# Minibinder design against rubredoxin

The target is rubredoxin from Pseudomonadota.

Target sequence: MAGADLSNGFEGFEGSYLGNRDVLRPGSRLECKICWWVYDPALGDPQWQIAPGTPFADLPAHWRCPNCDCESDQFLLLPAEES

Starting binder sequence: SLKMIKRKIFEIIEMIKNILEDMKDESKNARLVRMALKNTRRRLEKGLASPKRILDRLEIRVKDMMKLRKMSREHRRKAKKVLRRIEEVEKEVN

In silico complex, binder last:
Amino acid sequence: MAGADLSNGFEGFEGSYLGNRDVLRPGSRLECKICWWVYDPALGDPQWQIAPGTPFADLPAHWRCPNCDCESDQFLLLPAEES
Amino acid sequence: SLKMIKRKIFEIIEMIKNILEDMKDESKNARLVRMALKNTRRRLEKGLASPKRILDRLEIRVKDMMKLRKMSREHRRKAKKVLRRIEEVEKEVN
């Protein structure tokens, strides 16, 4: 079943964070659906003193997009890049 | 052609904008959808994202709009028509 393919939660970028922590990997990149800003764990978030290497799931509960100040539930899970 | 595809996408953006304006929803979530739509339009105008990425985002905007509290049955009908239009244009891009 592409239920395997649909269950990946990434079709059309609707696989947002929205409480589905099972699809998040430590290296997952997420994009703010309001302003297109990207959280990249490799870079962290210096404005919030989030060290490089911090997975999105480990961000403080009160963390907000540094560009538009929206809540983390407004972030879309980006697909893994092909190797 | 790319020019024709972009024109169709601008028309989709106007359809979404008109639904949002008719709803007169002034909630925080409605303001977020409007801001997201404005940013998506700018990316299309500036060529900062591919038509495929723009269409993917517009689908998300419509689905978020459909969750707004002031979404009437008529607004939902128009929003579903927009989703079908997005799908049609996506086929032309691919």

All structures and binding effects described here are computed predictions, not measurements.

Step 1. The starting binder, which serves as the first lead, receives Arg43Phe in helix 2 and Arg53Phe in helix 3. Both arginines lie against target Trp36, and Arg53 also forms a salt bridge with target Glu31. Predicted binding is greatly reduced, and the pair is dropped. The variant cannot be placed reliably on the target. Leaving that glutamate without one of its polar partners is a plausible cause, but the effects of the two mutations cannot be separated.

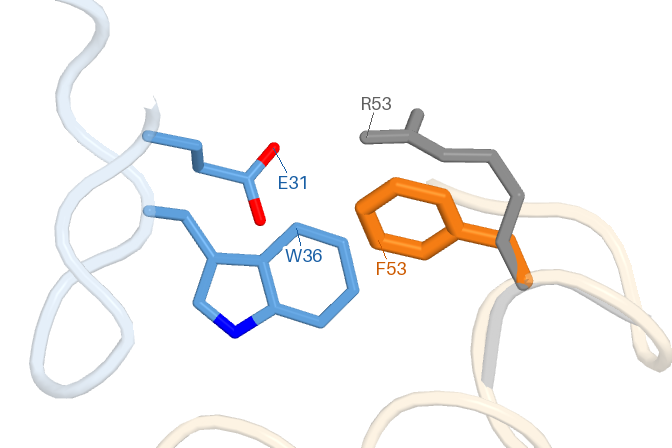
Arg53Phe overlaid on the earlier pose near target Glu31 and Trp36, with the old side chain in gray, the new one in orange and target residues in blue. Here and below, any dashes link polar atoms that lie close in one sampled model; the description keeps to bonds found in a majority of the models.

Step 2. Arg57Tyr replaces a helix 3 arginine that pairs with target Glu31 and rests against target Trp36 and Leu76. The variant underperforms the current lead in silico and is not kept. Its binding geometry is uncertain. Tyrosine's rigid ring may fit poorly where a flexible side chain reaches between hydrophobic neighbors to a carboxylate.

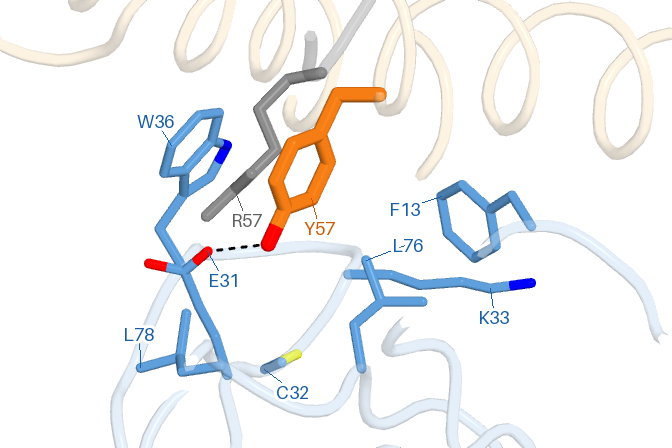
Arg57Tyr among target residues including Glu31, Lys33, Trp36 and Leu76.

Step 3. Ser72Thr changes a binder loop residue that has no lasting contact with the target. Predicted binding is essentially unchanged, so the current lead keeps its serine. Threonine also stays off the interface, which probably explains why its extra methyl group matters little.

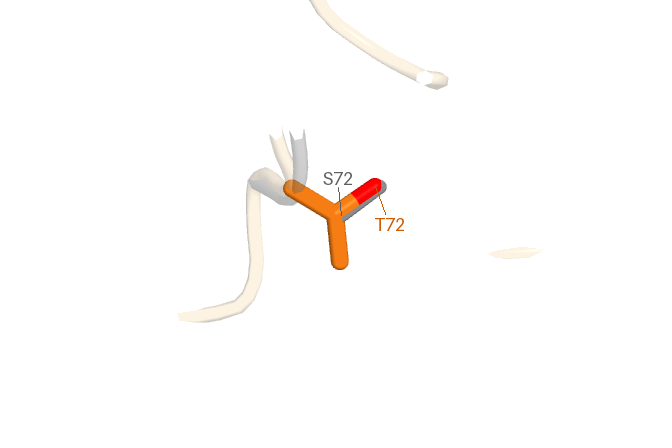
Ser72Thr, with the old binder overlaid on the new pose and no target residue near enough to draw.

Step 4. Asn29Asp puts a negative charge in helix 2, where the asparagine makes no consistent target contact. The variant performs about as well as the current lead in silico and is not adopted. Aspartate finds no partner either. Elsewhere, binder Lys63 loses its contact with target Glu14, which suggests that this contact contributes little.

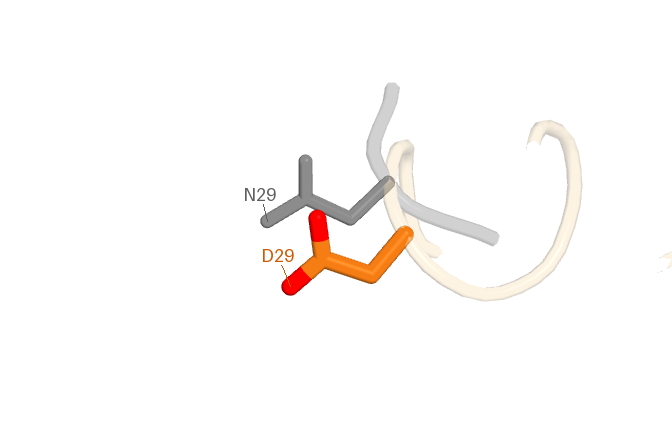
Asn29Asp, with no target residue close enough to appear.

Step 5. Arg57Trp exchanges the arginine that touches target Glu31, Trp36 and Leu76 for the largest aromatic side chain. This design is expected to be a much weaker binder, and Arg57 stays. No dependable model of the complex emerges. Tryptophan does more harm than tyrosine, consistent with limited room for a large ring at this site.

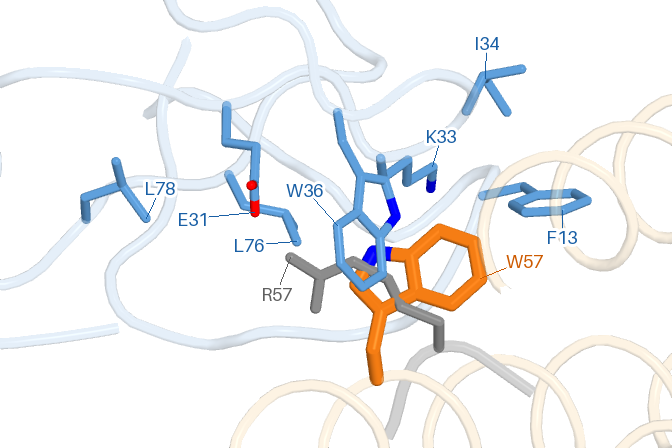
Arg57Trp with nearby target residues, including Phe13, Glu31, Lys33, Trp36 and Leu76.

Step 6. Glu59Arg and Ile60Met alter adjacent residues of helix 3. Binder Glu59 has no regular target partner, while Ile60 sits against target Leu76. Predicted binding is reduced, and neither mutation is carried forward. The new contacts cannot be assigned with confidence. Flexible methionine may cover the leucine less well than branched isoleucine, although the charge reversal at 59 could equally be responsible.

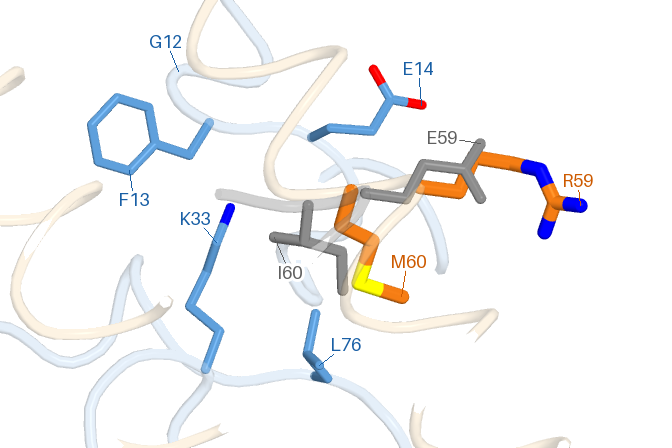
Glu59Arg and Ile60Met near target Gly12, Phe13, Glu14, Lys33 and Leu76.

Step 7. Arg43Ile substitutes a branched hydrocarbon for the helix 2 arginine that lies along target Trp36. Predicted binding stays about the same, and the current lead is retained. Isoleucine touches the same tryptophan. The position therefore seems to supply mainly nonpolar surface, with little need for a positive charge.

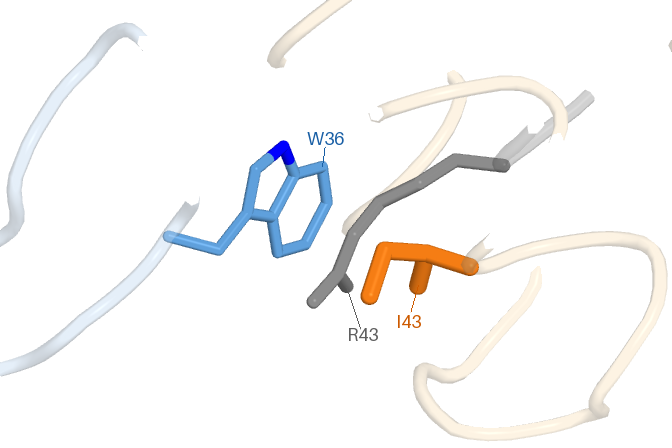
Arg43Ile beside target Trp36.

Step 8. Leu32Met and Ala36Lys change two helix 2 residues that both contact target Ile34. The variant underperforms by a wide margin in silico and is discarded. It has no well-defined placement on the target. A long, charged lysine may be hard to accommodate where a small alanine meets a hydrophobic side chain, but the methionine could also contribute.

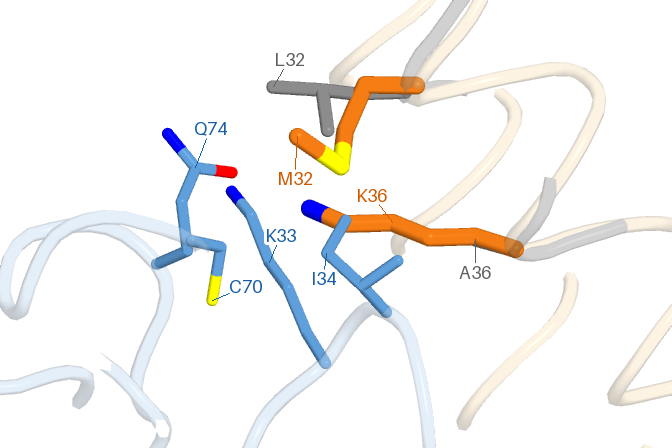
Leu32Met and Ala36Lys overlaid on the earlier pose, with target Lys33, Ile34, Cys70 and Gln74.

Step 9. Ala49Met enlarges a binder loop residue that touches target Trp36, and Asp56Ile replaces a helix 3 aspartate with no stable target contact. The result is expected to be a far weaker binder, so the current lead stands. Its interface is too uncertain to describe. Methionine might crowd the tryptophan, though this step does not isolate it from the change at 56.

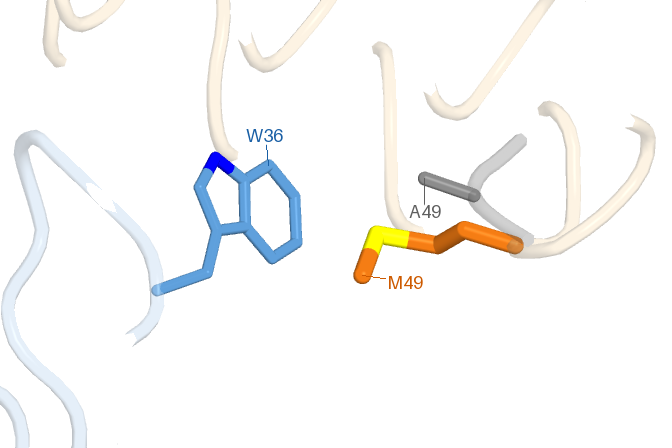
Ala49Met next to target Trp36.

Step 10. Asp56Leu and Lys63Gln remove opposite charges from helix 3. Binder Asp56 has no persistent partner on the target, and Lys63 leans on target Glu14. Predicted binding is roughly unchanged, and the pair is not taken up. The binder shifts, and neither new residue holds a target contact. As in step 4, the contact with target Glu14 appears dispensable.

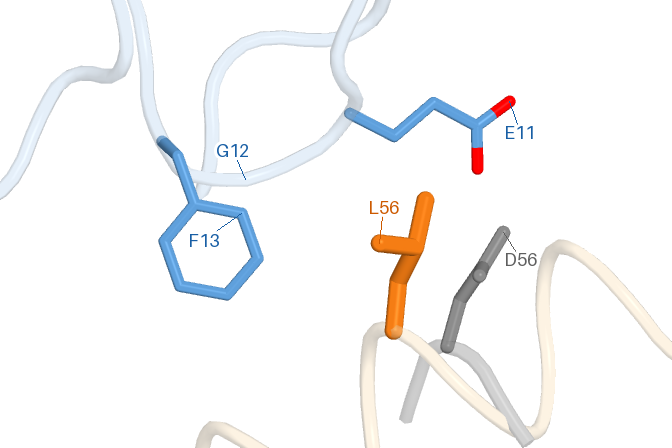
Asp56Leu near target Glu11, Gly12 and Phe13.

Step 11. Arg61Ile replaces a helix 3 arginine that hydrogen-bonds to the backbone of target Lys33. Predicted binding is greatly improved, and this variant becomes the current lead. Ile61 itself makes no steady contact with the target. Instead, binder Arg57 now hydrogen-bonds to the backbone of target Lys33 and lies against that residue, while binder Ile60 reaches target Glu14. The benefit is probably indirect. Arginines one helical turn apart may repel each other or compete for the same site, and removing one could let the other settle.

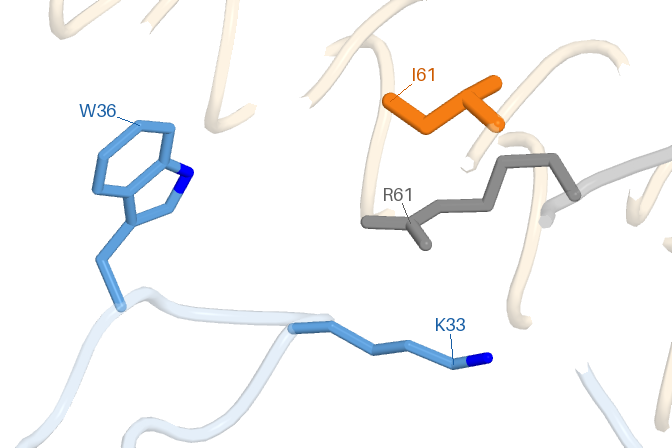
Arg61Ile with target Lys33 and Trp36.

Step 12. Arg53His and Arg57His replace both binder arginines that form salt bridges with target Glu31. Both also touch target Trp36, and Arg57 contacts target Lys33 and Leu76 as well. The double mutant outperforms the current lead in silico and takes its place, with Ile61 retained. The binder repositions, and both histidines hydrogen-bond to target Glu31 while staying against Trp36. His53 adds target Phe10, and His57 adds target Phe13 while still touching Lys33. Binder Asp56 now meets both phenylalanines, and binder Ile60 meets Phe13. Contacts are lost between binder Asn29 and target Phe10, and between binder Ile60 and Lys63 and target Glu14. Compact, polar rings plausibly satisfy the glutamate while letting helix 3 lie against the aromatic patch. The credit belongs to the pair.

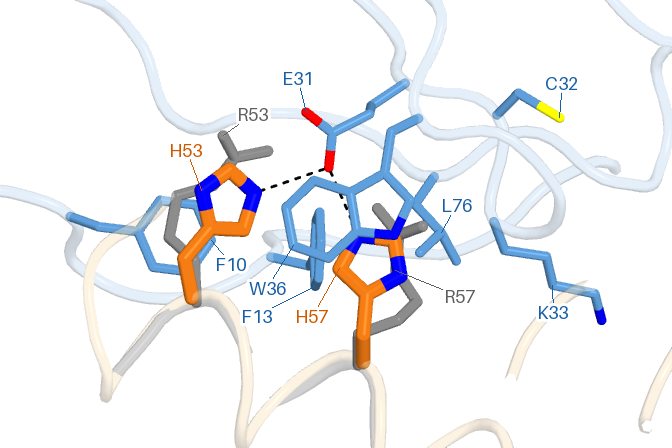
Arg53His and Arg57His, with the old binder overlaid on the new pose, among target residues including Phe10, Phe13, Glu31 and Trp36.

Step 13. His53Lys changes the binder histidine that contacts target Phe10 and Trp36 and hydrogen-bonds to target Glu31. Predicted binding is sharply reduced, so His53 stays. Lysine forms a salt bridge with the glutamate and still touches the tryptophan, but misses the phenylalanine. The binder moves, its Asp56 leaves target Phe10 and Phe13, and its Thr40 loses a hydrogen bond to target Trp36. A charge pair apparently cannot make up for the packing that histidine supports.

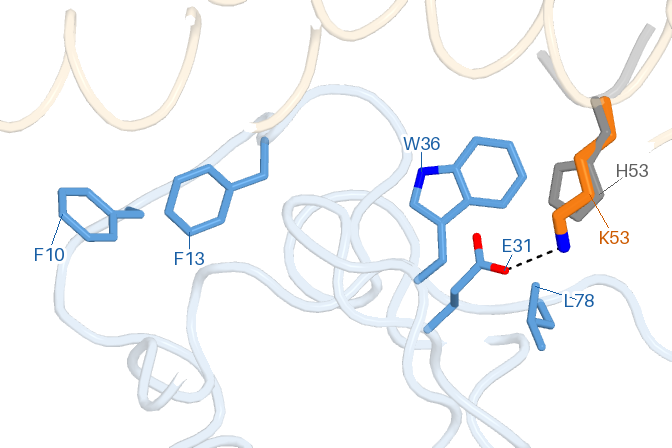
His53Lys with target Phe10, Phe13, Glu31, Trp36 and Leu78.

Step 14. Lys52Gln and His53Tyr are made together near the start of helix 3. Binder Lys52 rests on target Ser7 and Phe10, and His53 engages target Phe10, Glu31 and Trp36. In silico the variant underperforms severely, and it is set aside. No trustworthy binding arrangement is found. Tyrosine may be too long to reproduce histidine's hydrogen-bond geometry, although loss of the lysine's packing may matter too.

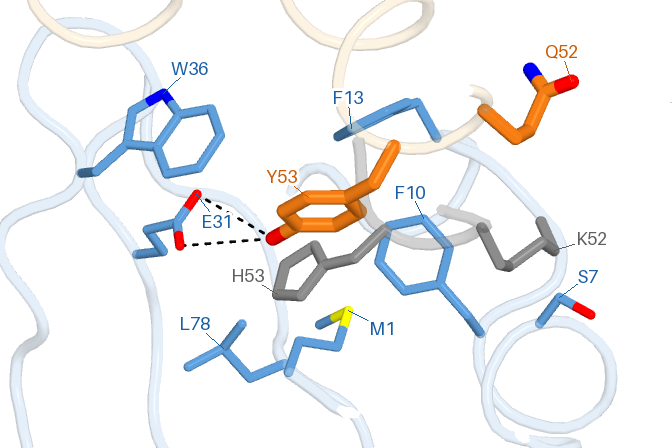
Lys52Gln and His53Tyr near target residues including Ser7, Phe10, Glu31 and Trp36.

Step 15. His53Arg restores the original residue at the site facing target Phe10, Glu31 and Trp36, while Asp56Glu lengthens the side chain against target Phe10 and Phe13. This combination is expected to be a much weaker binder and is rejected. Arg53 pairs with target Glu31 and touches Trp36, but binder Glu56 has no lasting contact. In the shifted complex, binder His57 loses target Phe13 and binder Val93 loses target Leu6. The resemblance to step 13 suggests a cost from the long cation at 53, without excluding one from Glu56.

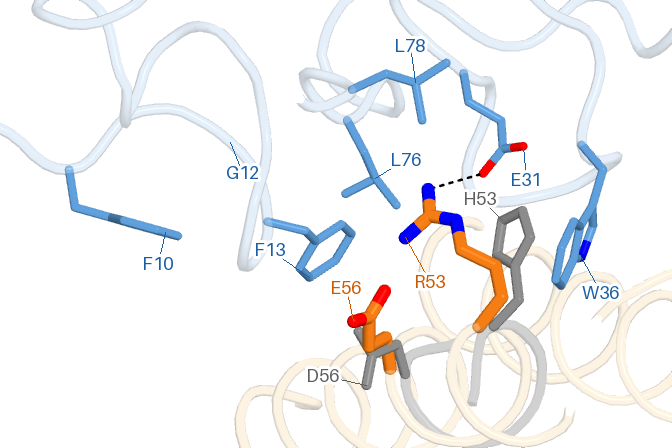
His53Arg and Asp56Glu with target residues including Phe10, Phe13, Glu31 and Trp36.

Step 16. Arg43Asn shortens the helix 2 side chain that flanks target Trp36. Predicted binding is reduced, and the current lead keeps Arg43. Asparagine still touches the tryptophan, but the binder sits differently: its Asn39 loses target Cys35, and its His53 and Asp56 lose target Phe10. Since isoleucine is tolerated here in the starting design, a short polar amide may simply offer too little nonpolar surface.

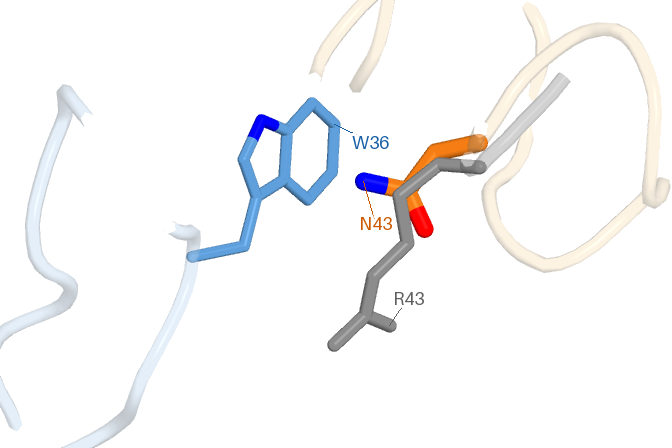
Arg43Asn beside target Trp36.

Step 17. Ala36Arg replaces the binder alanine against target Ile34, and Ile54Leu reshapes a helix 3 side chain against target Trp36. The variant underperforms in silico, and both mutations are dropped. Leu54 keeps the tryptophan contact. Binder Arg36 touches target Ile34 and Lys33, bringing two positive charges close together. Binder Lys52 gains target Glu11, but binder Leu32 and Asn39 lose their packing with target Ile34 and Cys35, respectively, and binder Thr40 loses its hydrogen bond to the tryptophan. Crowding and repulsion at binder position 36 would fit both this result and step 8, though neither tests that position alone.

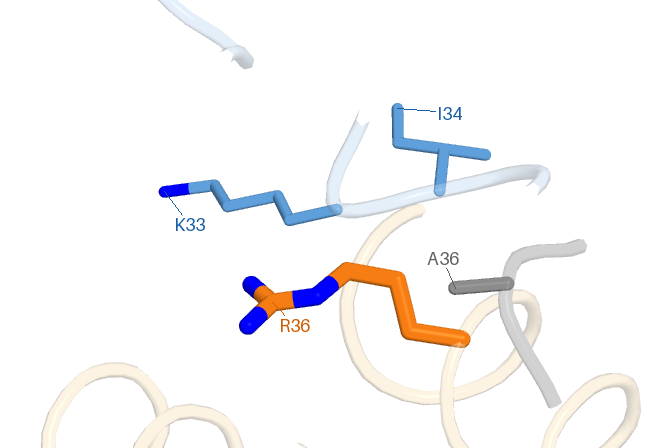
Ala36Arg next to target Lys33 and Ile34.

Step 18. Met35Arg changes a helix 2 residue lying on target Ile34, and His53Arg replaces the histidine that meets target Phe10, Glu31 and Trp36. Predicted binding is greatly reduced, leaving the current lead in place. Arg35 still touches target Ile34, and Arg53 contacts target Trp36 and forms a salt bridge with Glu31. The binder shifts, with its Asp56 coming away from both target phenylalanines and its His57 from target Phe13. This echoes steps 13 and 15 and points to the loss of His53, although a cost from Arg35 remains possible.

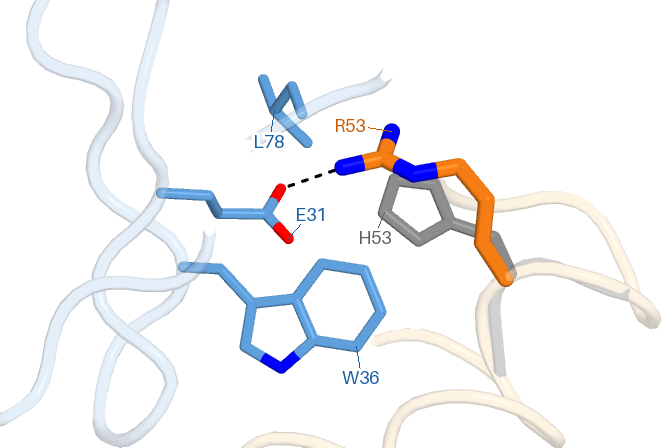
His53Arg, with the old binder overlaid on the new pose, near target Glu31, Trp36 and Leu78.

The best design overall comes from step 12 and carries Arg53His, Arg57His and Arg61Ile. It is expected to be a much stronger binder than the starting design, and its interface is modelled with confidence.

Final binder sequence: SLKMIKRKIFEIIEMIKNILEDMKDESKNARLVRMALKNTRRRLEKGLASPKHILDHLEIIVKDMMKLRKMSREHRRKAKKVLRRIEEVEKEVN

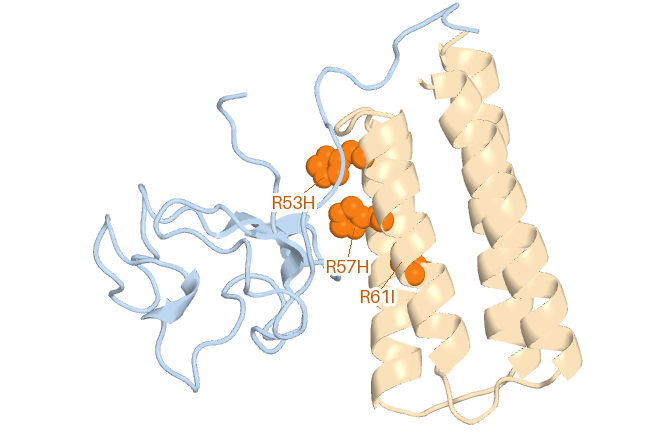
The whole final complex, with the target in pale blue, the binder in pale orange and the side chains that differ from the start as orange spheres.

The predictions favor a binder that covers target Ile34 and Trp36 with closely fitting, largely nonpolar surface. Binder Leu32, Met35 and Ala36 surround the isoleucine, and Asn39 hydrogen-bonds to its backbone. Binder Thr40, Arg43, Ala49 and Ile54 meet the tryptophan, with Thr40 adding a hydrogen bond. Position 43 accepts arginine or isoleucine but fares less well with asparagine. Positions 36 and 49 seem best kept small, although that evidence comes only from paired mutations.

On helix 3, the predictions favor histidines at 53 and 57, which hydrogen-bond to target Glu31 while contacting target Phe10, Phe13 and Trp36 between them. Binder Lys52, Asp56 and Ile60 extend the coverage of the phenylalanines, Ile60 also meets target Leu76, and binder Asp64 pairs with target Lys33. Binder Ser50, Pro51 and Val93 contact the target stretch from Leu6 to Asn8, but their importance is untested. At 61, isoleucine is favored over arginine despite making no steady contact itself.

The modelled results argue against trading His53 for lysine or arginine, even though a salt bridge forms. They also disfavor tyrosine or tryptophan at 57 and, less certainly, larger rings at 53 and long positive side chains at binder position 36, near target Lys33. Around target Glu31, the preferred side chains are compact ones that can both hydrogen-bond and pack against the neighboring aromatic rings.